# Side-chain requirements of an antibody Fv against a TonB C-terminal domain

A surface that mixes aliphatic side chains, exposed backbone and charges of both signs poses a problem of placement: a binder must cover the nonpolar groups without leaving the polar ones unpartnered. The site examined here, spread over strands, loops and helix, belongs to a TonB C-terminal domain-containing protein from unclassified Candidatus Hydrogenedentes.

Target sequence: MARTPVRAERSEAKIVERLPTELDVWGSLVQRKVERLWVVPGGIALDAEETTAEVSFVVDRDGNLVGDPIIIKHASDLRLGESGLRAILLAAPFPPLPESFARSQQRVVYGFSLHR

Starting Fv: VH: DVQLQESGPSLVKPSQTLSLTCSVTGDLSRFSLVSWIRKFPGNRLEYMGYVFYDGDTYYNPSLKSRISITRDTSKNQYYLDLNSVTTEDTATYYCANGSLEYWGQGTLVTVSA VL: DIVLTQSPATLSVTPGNSVSLSCRASQSVFGFLHWYQQKSHESPRLLIKFASKLLSGIPSRFSGSGSGTDFTLSINSVETEDFGMYFCQQVFSPPYTFGGGTKLEIK

In silico complex, binder last:
């Protein structure tokens, strides 16, 4: 059964899993870069079931992806997750991790949502 | 330059738990997660699940609550437990890195009485 | 689950000739498809990721194309070391399913 597309009134792309506090500024920079590069798909049906897709990825100290991003949660319309994964691939390399951060890499879970 | 190697028993009895270890060595700067994949007789591959270096996991719904994937970061070892096995779990088991670029050599596990 | 159908199941070829292997997905995986080679008694070897990106160290006679539901692995001028099994895998939607494989064998 075909669903009638509903135009989204808000789109949101943000880190959805809490980062260590030392990465608050870094996380904001990542969000700004991804937000600029995310092409929000048109014509997505916004029924009540699922309007958020999530992408998981890992970044090293230099801001490079470690391995490939993975769509870990799809919205009802699979184009949302596709658009999100593409935005992450385009955004790499990210800003470097701060020198004061003790670990050599950080996993990020990024959410891509459409709302009425 | 990441090297992975599976180890564990080659024979498991039905209803028991299949337990395998993946040992990871080499350049861990390009290592973020371990995937487990199995190949059945007849060349069918099944993606079983993954665990990230930080413990986050995904399990194939076909394995439901039978599967557990864990790790010990101090040993760079990753573990697969598959409970309540049957002869249909007979397969070659592989561990691989997240990009599936580096694979272990595989270990054949036979489930037989 | 996204089903990947590979065809043909077996492909016989004389070395020096070119071949194309097909992988069709039951729904769009966009460009999120990988190709592997597996020879007897070896682990799978990743050849191509994201439909068309050839991995370092893989001979340039291998190439990948396609998007959406239809994907092709091409081998230009097959060499004797190319015989074996070839699998596609979608990396779009978990579980990250594999195709049933194509056996490339000497004619």

All structures and outcomes reflect a computational model's picture of the interface, and none was measured experimentally. Each mutant was compared with the parent, the best design up to that point. Residues are numbered sequentially along each chain, without an antibody numbering scheme.

## 1. Heavy F31L with light F30L/F92L

Heavy F31 hydrogen-bonded through its backbone to target Q105. Light F30 lay against target R79 and E82, and light F92 against I71, H74, L78 and E82. Predicted affinity was essentially unchanged, and the parent was retained.

The leucines preserved most of these contacts, although light L92 lost target I71 and E82. Light Y96 also released target I70 and I71, while heavy S29 and S32 gained hydrogen bonds to target Q105 and V66, respectively. Gains and losses may have cancelled.

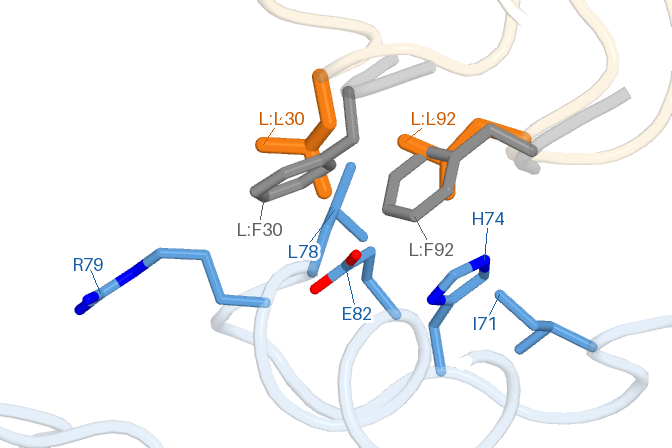
Light F30L/F92L near target I71, H74, L78, R79 and E82, with old side chains gray, new ones orange and target residues blue. These views use one predicted model apiece and draw its polar contacts as dashes; some don't hold up in repeat predictions, and the text doesn't count them.

## 2. Heavy F31D

Aspartate replaced the CDR-H1 phenylalanine whose backbone bonded to target Q105. Predicted affinity decreased sharply.

Heavy D31 only grazed target V66 and Q105, and the hydrogen bond disappeared, as did that between light Y96 and target I71. A carboxylate, which is costly to desolvate, may have shifted the loop.

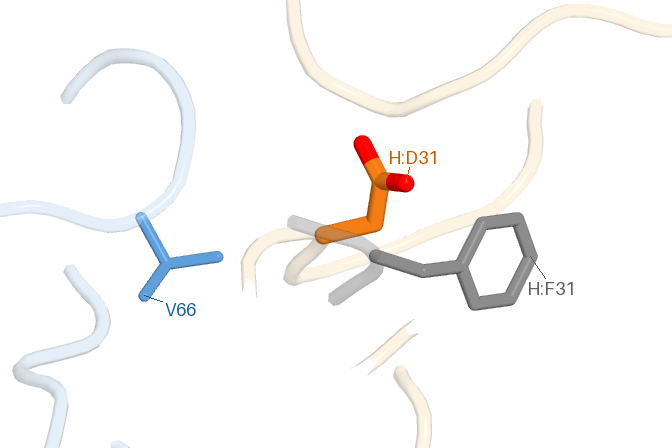
Heavy F31D beside target V66.

## 3. Heavy F31I

The same phenylalanine, with its backbone bond to target Q105, became isoleucine. This mutant came out ahead in the prediction and became the parent.

The bond persisted, heavy S32 added packing and a hydrogen bond to the backbone of target V66, and heavy Y50 met target I70. Because the gains lay elsewhere, the branched hydrophobic side chain probably helped by positioning the loop.

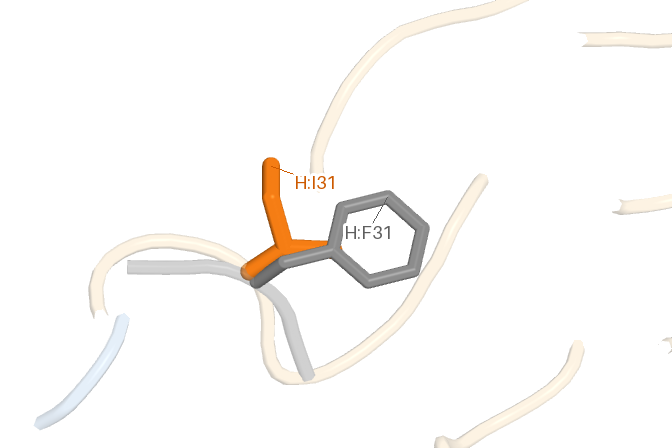
Heavy F31I, with no target residue near enough to draw.

## 4. Heavy R30L/Y50E with light K49R

In the parent, heavy R30 brushed target V66, heavy Y50 rested on target I70, and light K49, a framework residue, formed a salt bridge with target D68. The combination was predicted to weaken binding greatly.

No reliable pose emerged. Placing glutamate beside the nonpolar target I70 was a plausible liability, but its effect was not isolated.

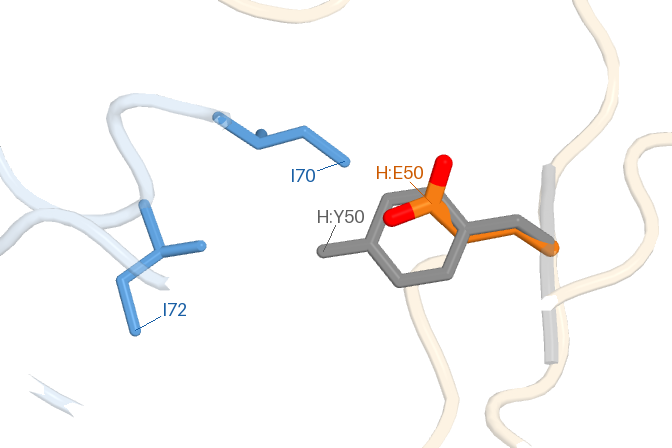
Heavy Y50E superimposed on the parent's pose, with target I70 and I72.

## 5. Heavy G98S with light V91T/S93V

Of these CDR3 residues, heavy G98 and light V91 had no consistent target contact, and light S93 skimmed target H74. Predicted affinity was higher, and all three mutations were carried forward.

Light V93 packed against target H74, and heavy S98 lightly met target V66, G67 and D68. Light T91 remained unengaged, while light F30 lost a contact with target L78. Better coverage of the histidine ring may have contributed, although no single mutation could be credited.

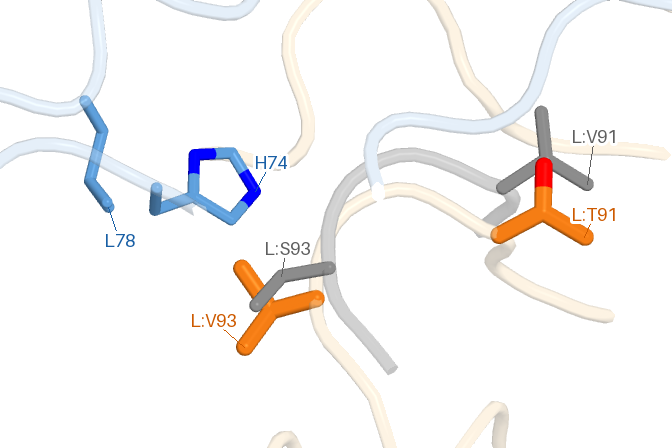
Light V91T/S93V with target H74 and L78.

## 6. Light F92L

The CDR-L3 phenylalanine spanned target I71, H74, L78 and E82, and its backbone bonded to H74. Leucine left predicted affinity about level and was not adopted.

Light L92 kept only the packing and hydrogen bond with target H74, while light F30 regained target L78. The backbone bond may matter more than the ring, or the neighboring phenylalanine may have compensated.

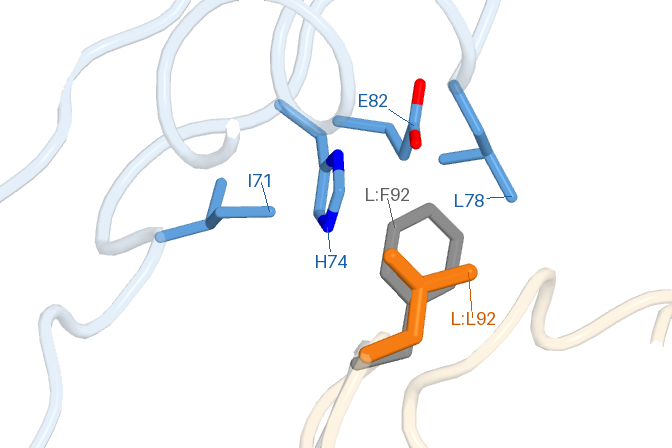
Light F92L among target I71, H74, L78 and E82.

## 7. Heavy Y53S/D56I/S99L

Heavy Y53 covered target V58, R103, Q105 and R107 and bonded to the R107 backbone. Heavy D56 paired with that arginine's charge, and heavy S99 grazed target D68. The mutant came out far behind in the prediction.

The Fv could not be placed with confidence. Removing both an aromatic ring and a countercharge around target R107 was a likely cause, though heavy S99L may also have contributed.

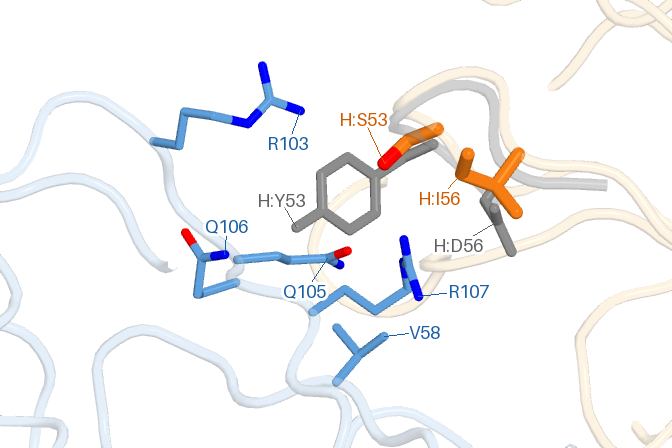
Heavy Y53S/D56I overlaid on the parent's pose, with target V58, R103, Q105, Q106 and R107.

## 8. Heavy L33Y

This CDR-H1 leucine made only marginal contact with target I70. With tyrosine, predicted affinity was much lower.

Heavy Y33 did pack against target I70, so the contacts did not explain the result. The larger ring may have strained its surroundings within the Fv.

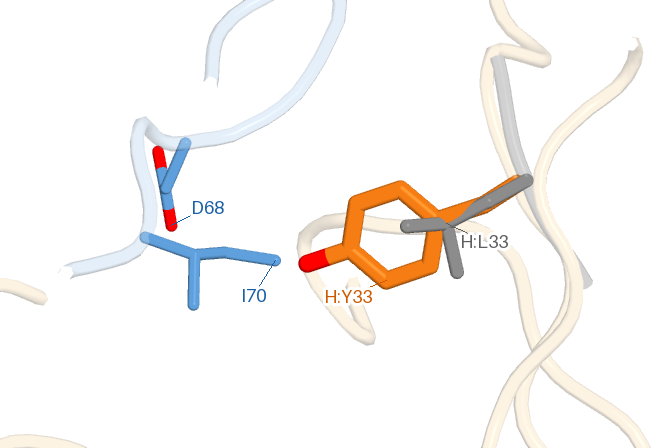
Heavy L33Y near target D68 and I70.

## 9. Heavy Y50I

Isoleucine replaced the CDR-H2 tyrosine lying on target I70. The mutation was expected to reduce affinity substantially.

The Fv adopted a different pose, with heavy I50 just reaching target L90. Hydrophobicity alone appeared insufficient, suggesting that the ring's length or flat shape supported the original arrangement.

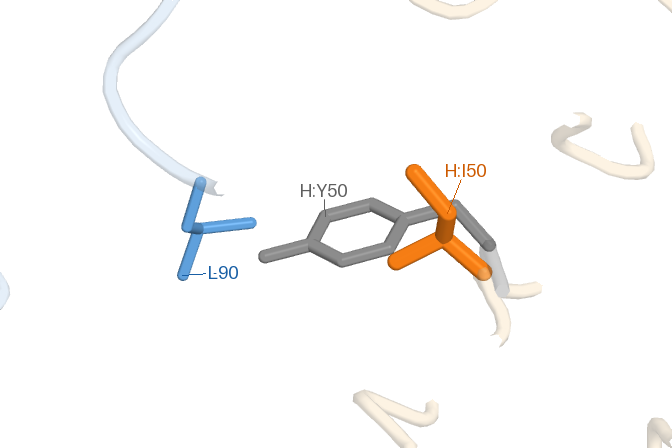
Heavy Y50I and target L90, with the parent superimposed on the mutant's pose.

## 10. Light P94L

A CDR-L3 proline with no persistent target contact became leucine. Predicted affinity increased, making this mutant the parent.

Light L94 reached target I70, while light F50 lost its packing against target D68. Burying more of an aliphatic strand residue probably outweighed losing a contact between a ring and an acidic residue.

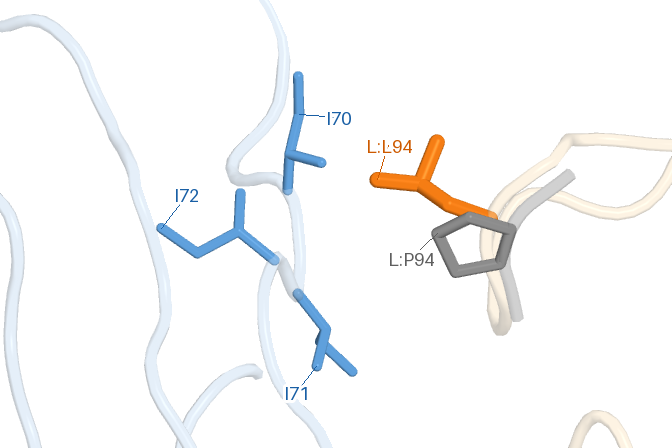
Light P94L alongside target I70, I71 and I72.

## 11. Heavy F52W/D56H with light Q27F

Heavy F52 lay across target V58 and R107, heavy D56 formed a salt bridge with R107, and light Q27 brushed target L78. The prediction showed no clear change in affinity, so the parent stood.

Heavy W52 extended to target S56 and I70, heavy H56 hydrogen-bonded to target R107, and light F27 found no steady partner. Broader packing may have offset the exchange of a salt bridge for a hydrogen bond.

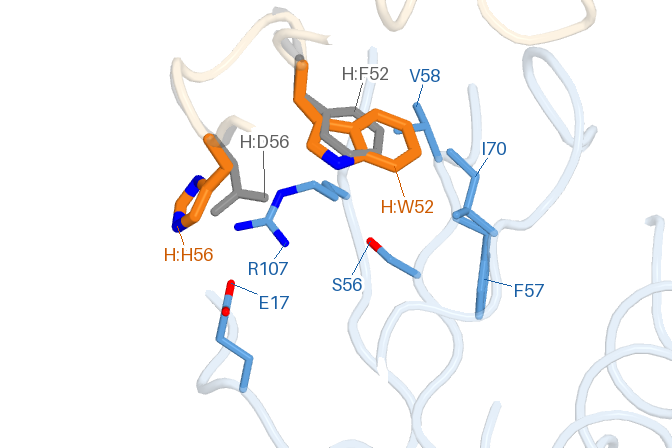
Heavy F52W/D56H with target E17, S56, F57, V58, I70 and R107.

## 12. Heavy S32M

This CDR-H1 serine sat against target V58 and V66 and bonded to the V66 backbone. Methionine was predicted to weaken binding markedly.

The pose changed, and heavy M32 instead contacted target L89. The original niche probably could not accommodate a long side chain lacking a hydroxyl.

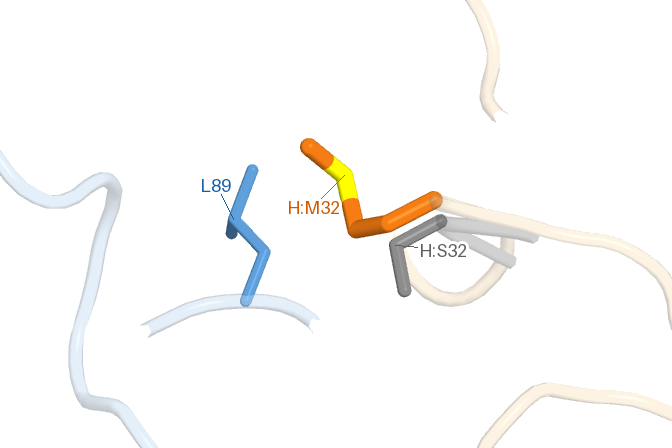
Heavy S32M and target L89, with the parent overlaid on the mutant's pose.

## 13. Heavy L28K

Lysine replaced a CDR-H1 leucine that skimmed target Q105. Predicted affinity stayed about the same, and the mutation was not kept.

Heavy K28 made no consistent target contact, suggesting a peripheral position where a charge can remain solvated.

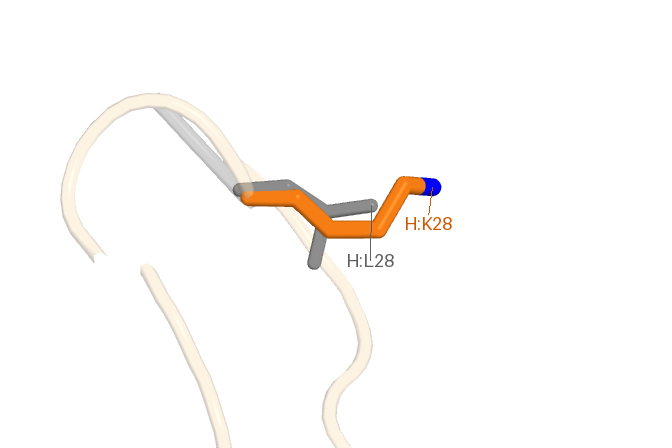
Heavy L28K, with no target residue within drawing distance.

## 14. Heavy Y50R

The tyrosine contacting target I70 was exchanged for arginine. Predicted affinity decreased steeply.

No dependable pose was obtained. Arginine offered length but brought charge toward a nonpolar patch. Together with the isoleucine and glutamate mutants, this suggested a preference for an uncharged aromatic residue.

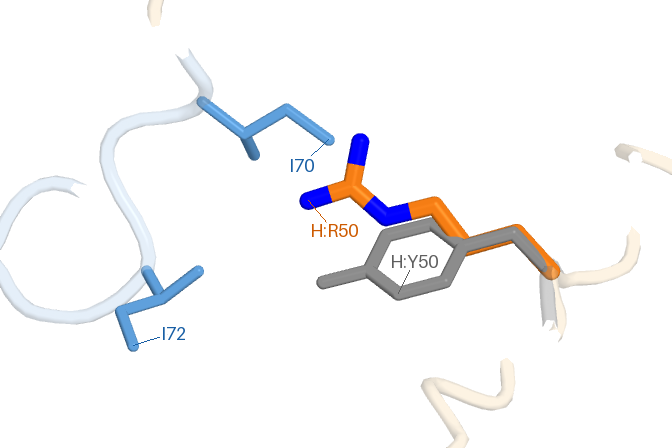
Heavy Y50R placed on the parent's pose, with target I70 and I72.

## 15. Heavy D56R

This mutation reversed the charge of a CDR-H2 aspartate paired with target R107. It was expected to reduce affinity severely.

In an altered pose, heavy R56 lay against target R86, another positive residue. Replacing attraction to target R107 with repulsion probably disfavored the original pose, whereas histidine had still supplied a hydrogen bond.

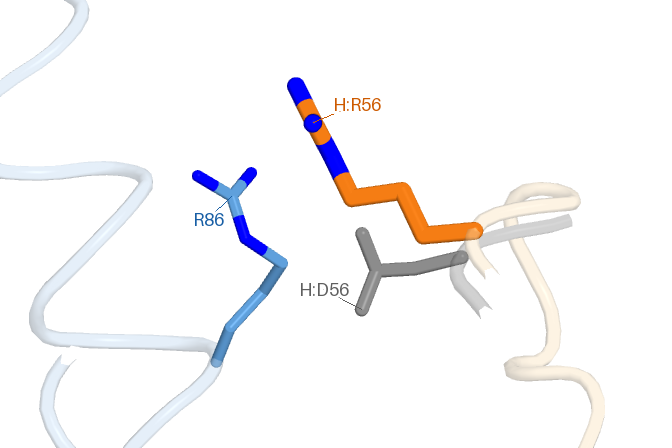
Heavy D56R and target R86, with the parent aligned to the mutant's pose.

## The resulting design and the site's preferences

The best design was mutant 10, carrying heavy F31I/G98S and light V91T/S93V/P94L. Its predicted affinity was far higher than that of the starting Fv. Its interface was modelled confidently and included a hydrogen bond from heavy S98 to the backbone of target D68.

Final Fv: VH: DVQLQESGPSLVKPSQTLSLTCSVTGDLSRISLVSWIRKFPGNRLEYMGYVFYDGDTYYNPSLKSRISITRDTSKNQYYLDLNSVTTEDTATYYCANSSLEYWGQGTLVTVSA VL: DIVLTQSPATLSVTPGNSVSLSCRASQSVFGFLHWYQQKSHESPRLLIKFASKLLSGIPSRFSGSGSGTDFTLSINSVETEDFGMYFCQQTFVLPYTFGGGTKLEIK

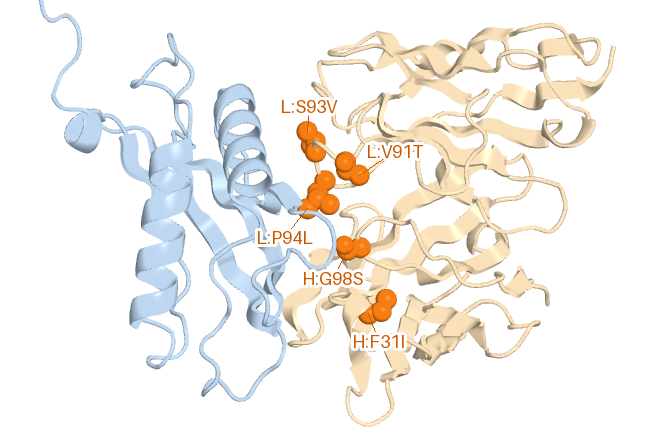
The final complex, with the target pale blue, the Fv pale orange and side chains differing from the start as orange spheres.

Around target V58 and R107, the predictions favored aromatic residues at heavy 52 and 53 and aspartates at heavy 54 and 56, with histidine tolerated at 56 in one combination. Target I70 was best covered by tyrosine at heavy 50 and leucine at light 94. Near target V66 and Q105, they favored isoleucine at heavy 31 and a small, hydrogen-bonding serine at heavy 32.

Hydrophobic residues at light 30, 32, 92 and 93 covered target H74 and the adjacent helix, although light 92 did not need a ring. Light K49 supplied the countercharge to target D68.

The predictions disfavored aspartate at heavy 31, greater bulk at heavy 32 or 33, charged or aliphatic replacements at heavy 50, and a positive charge facing target R107.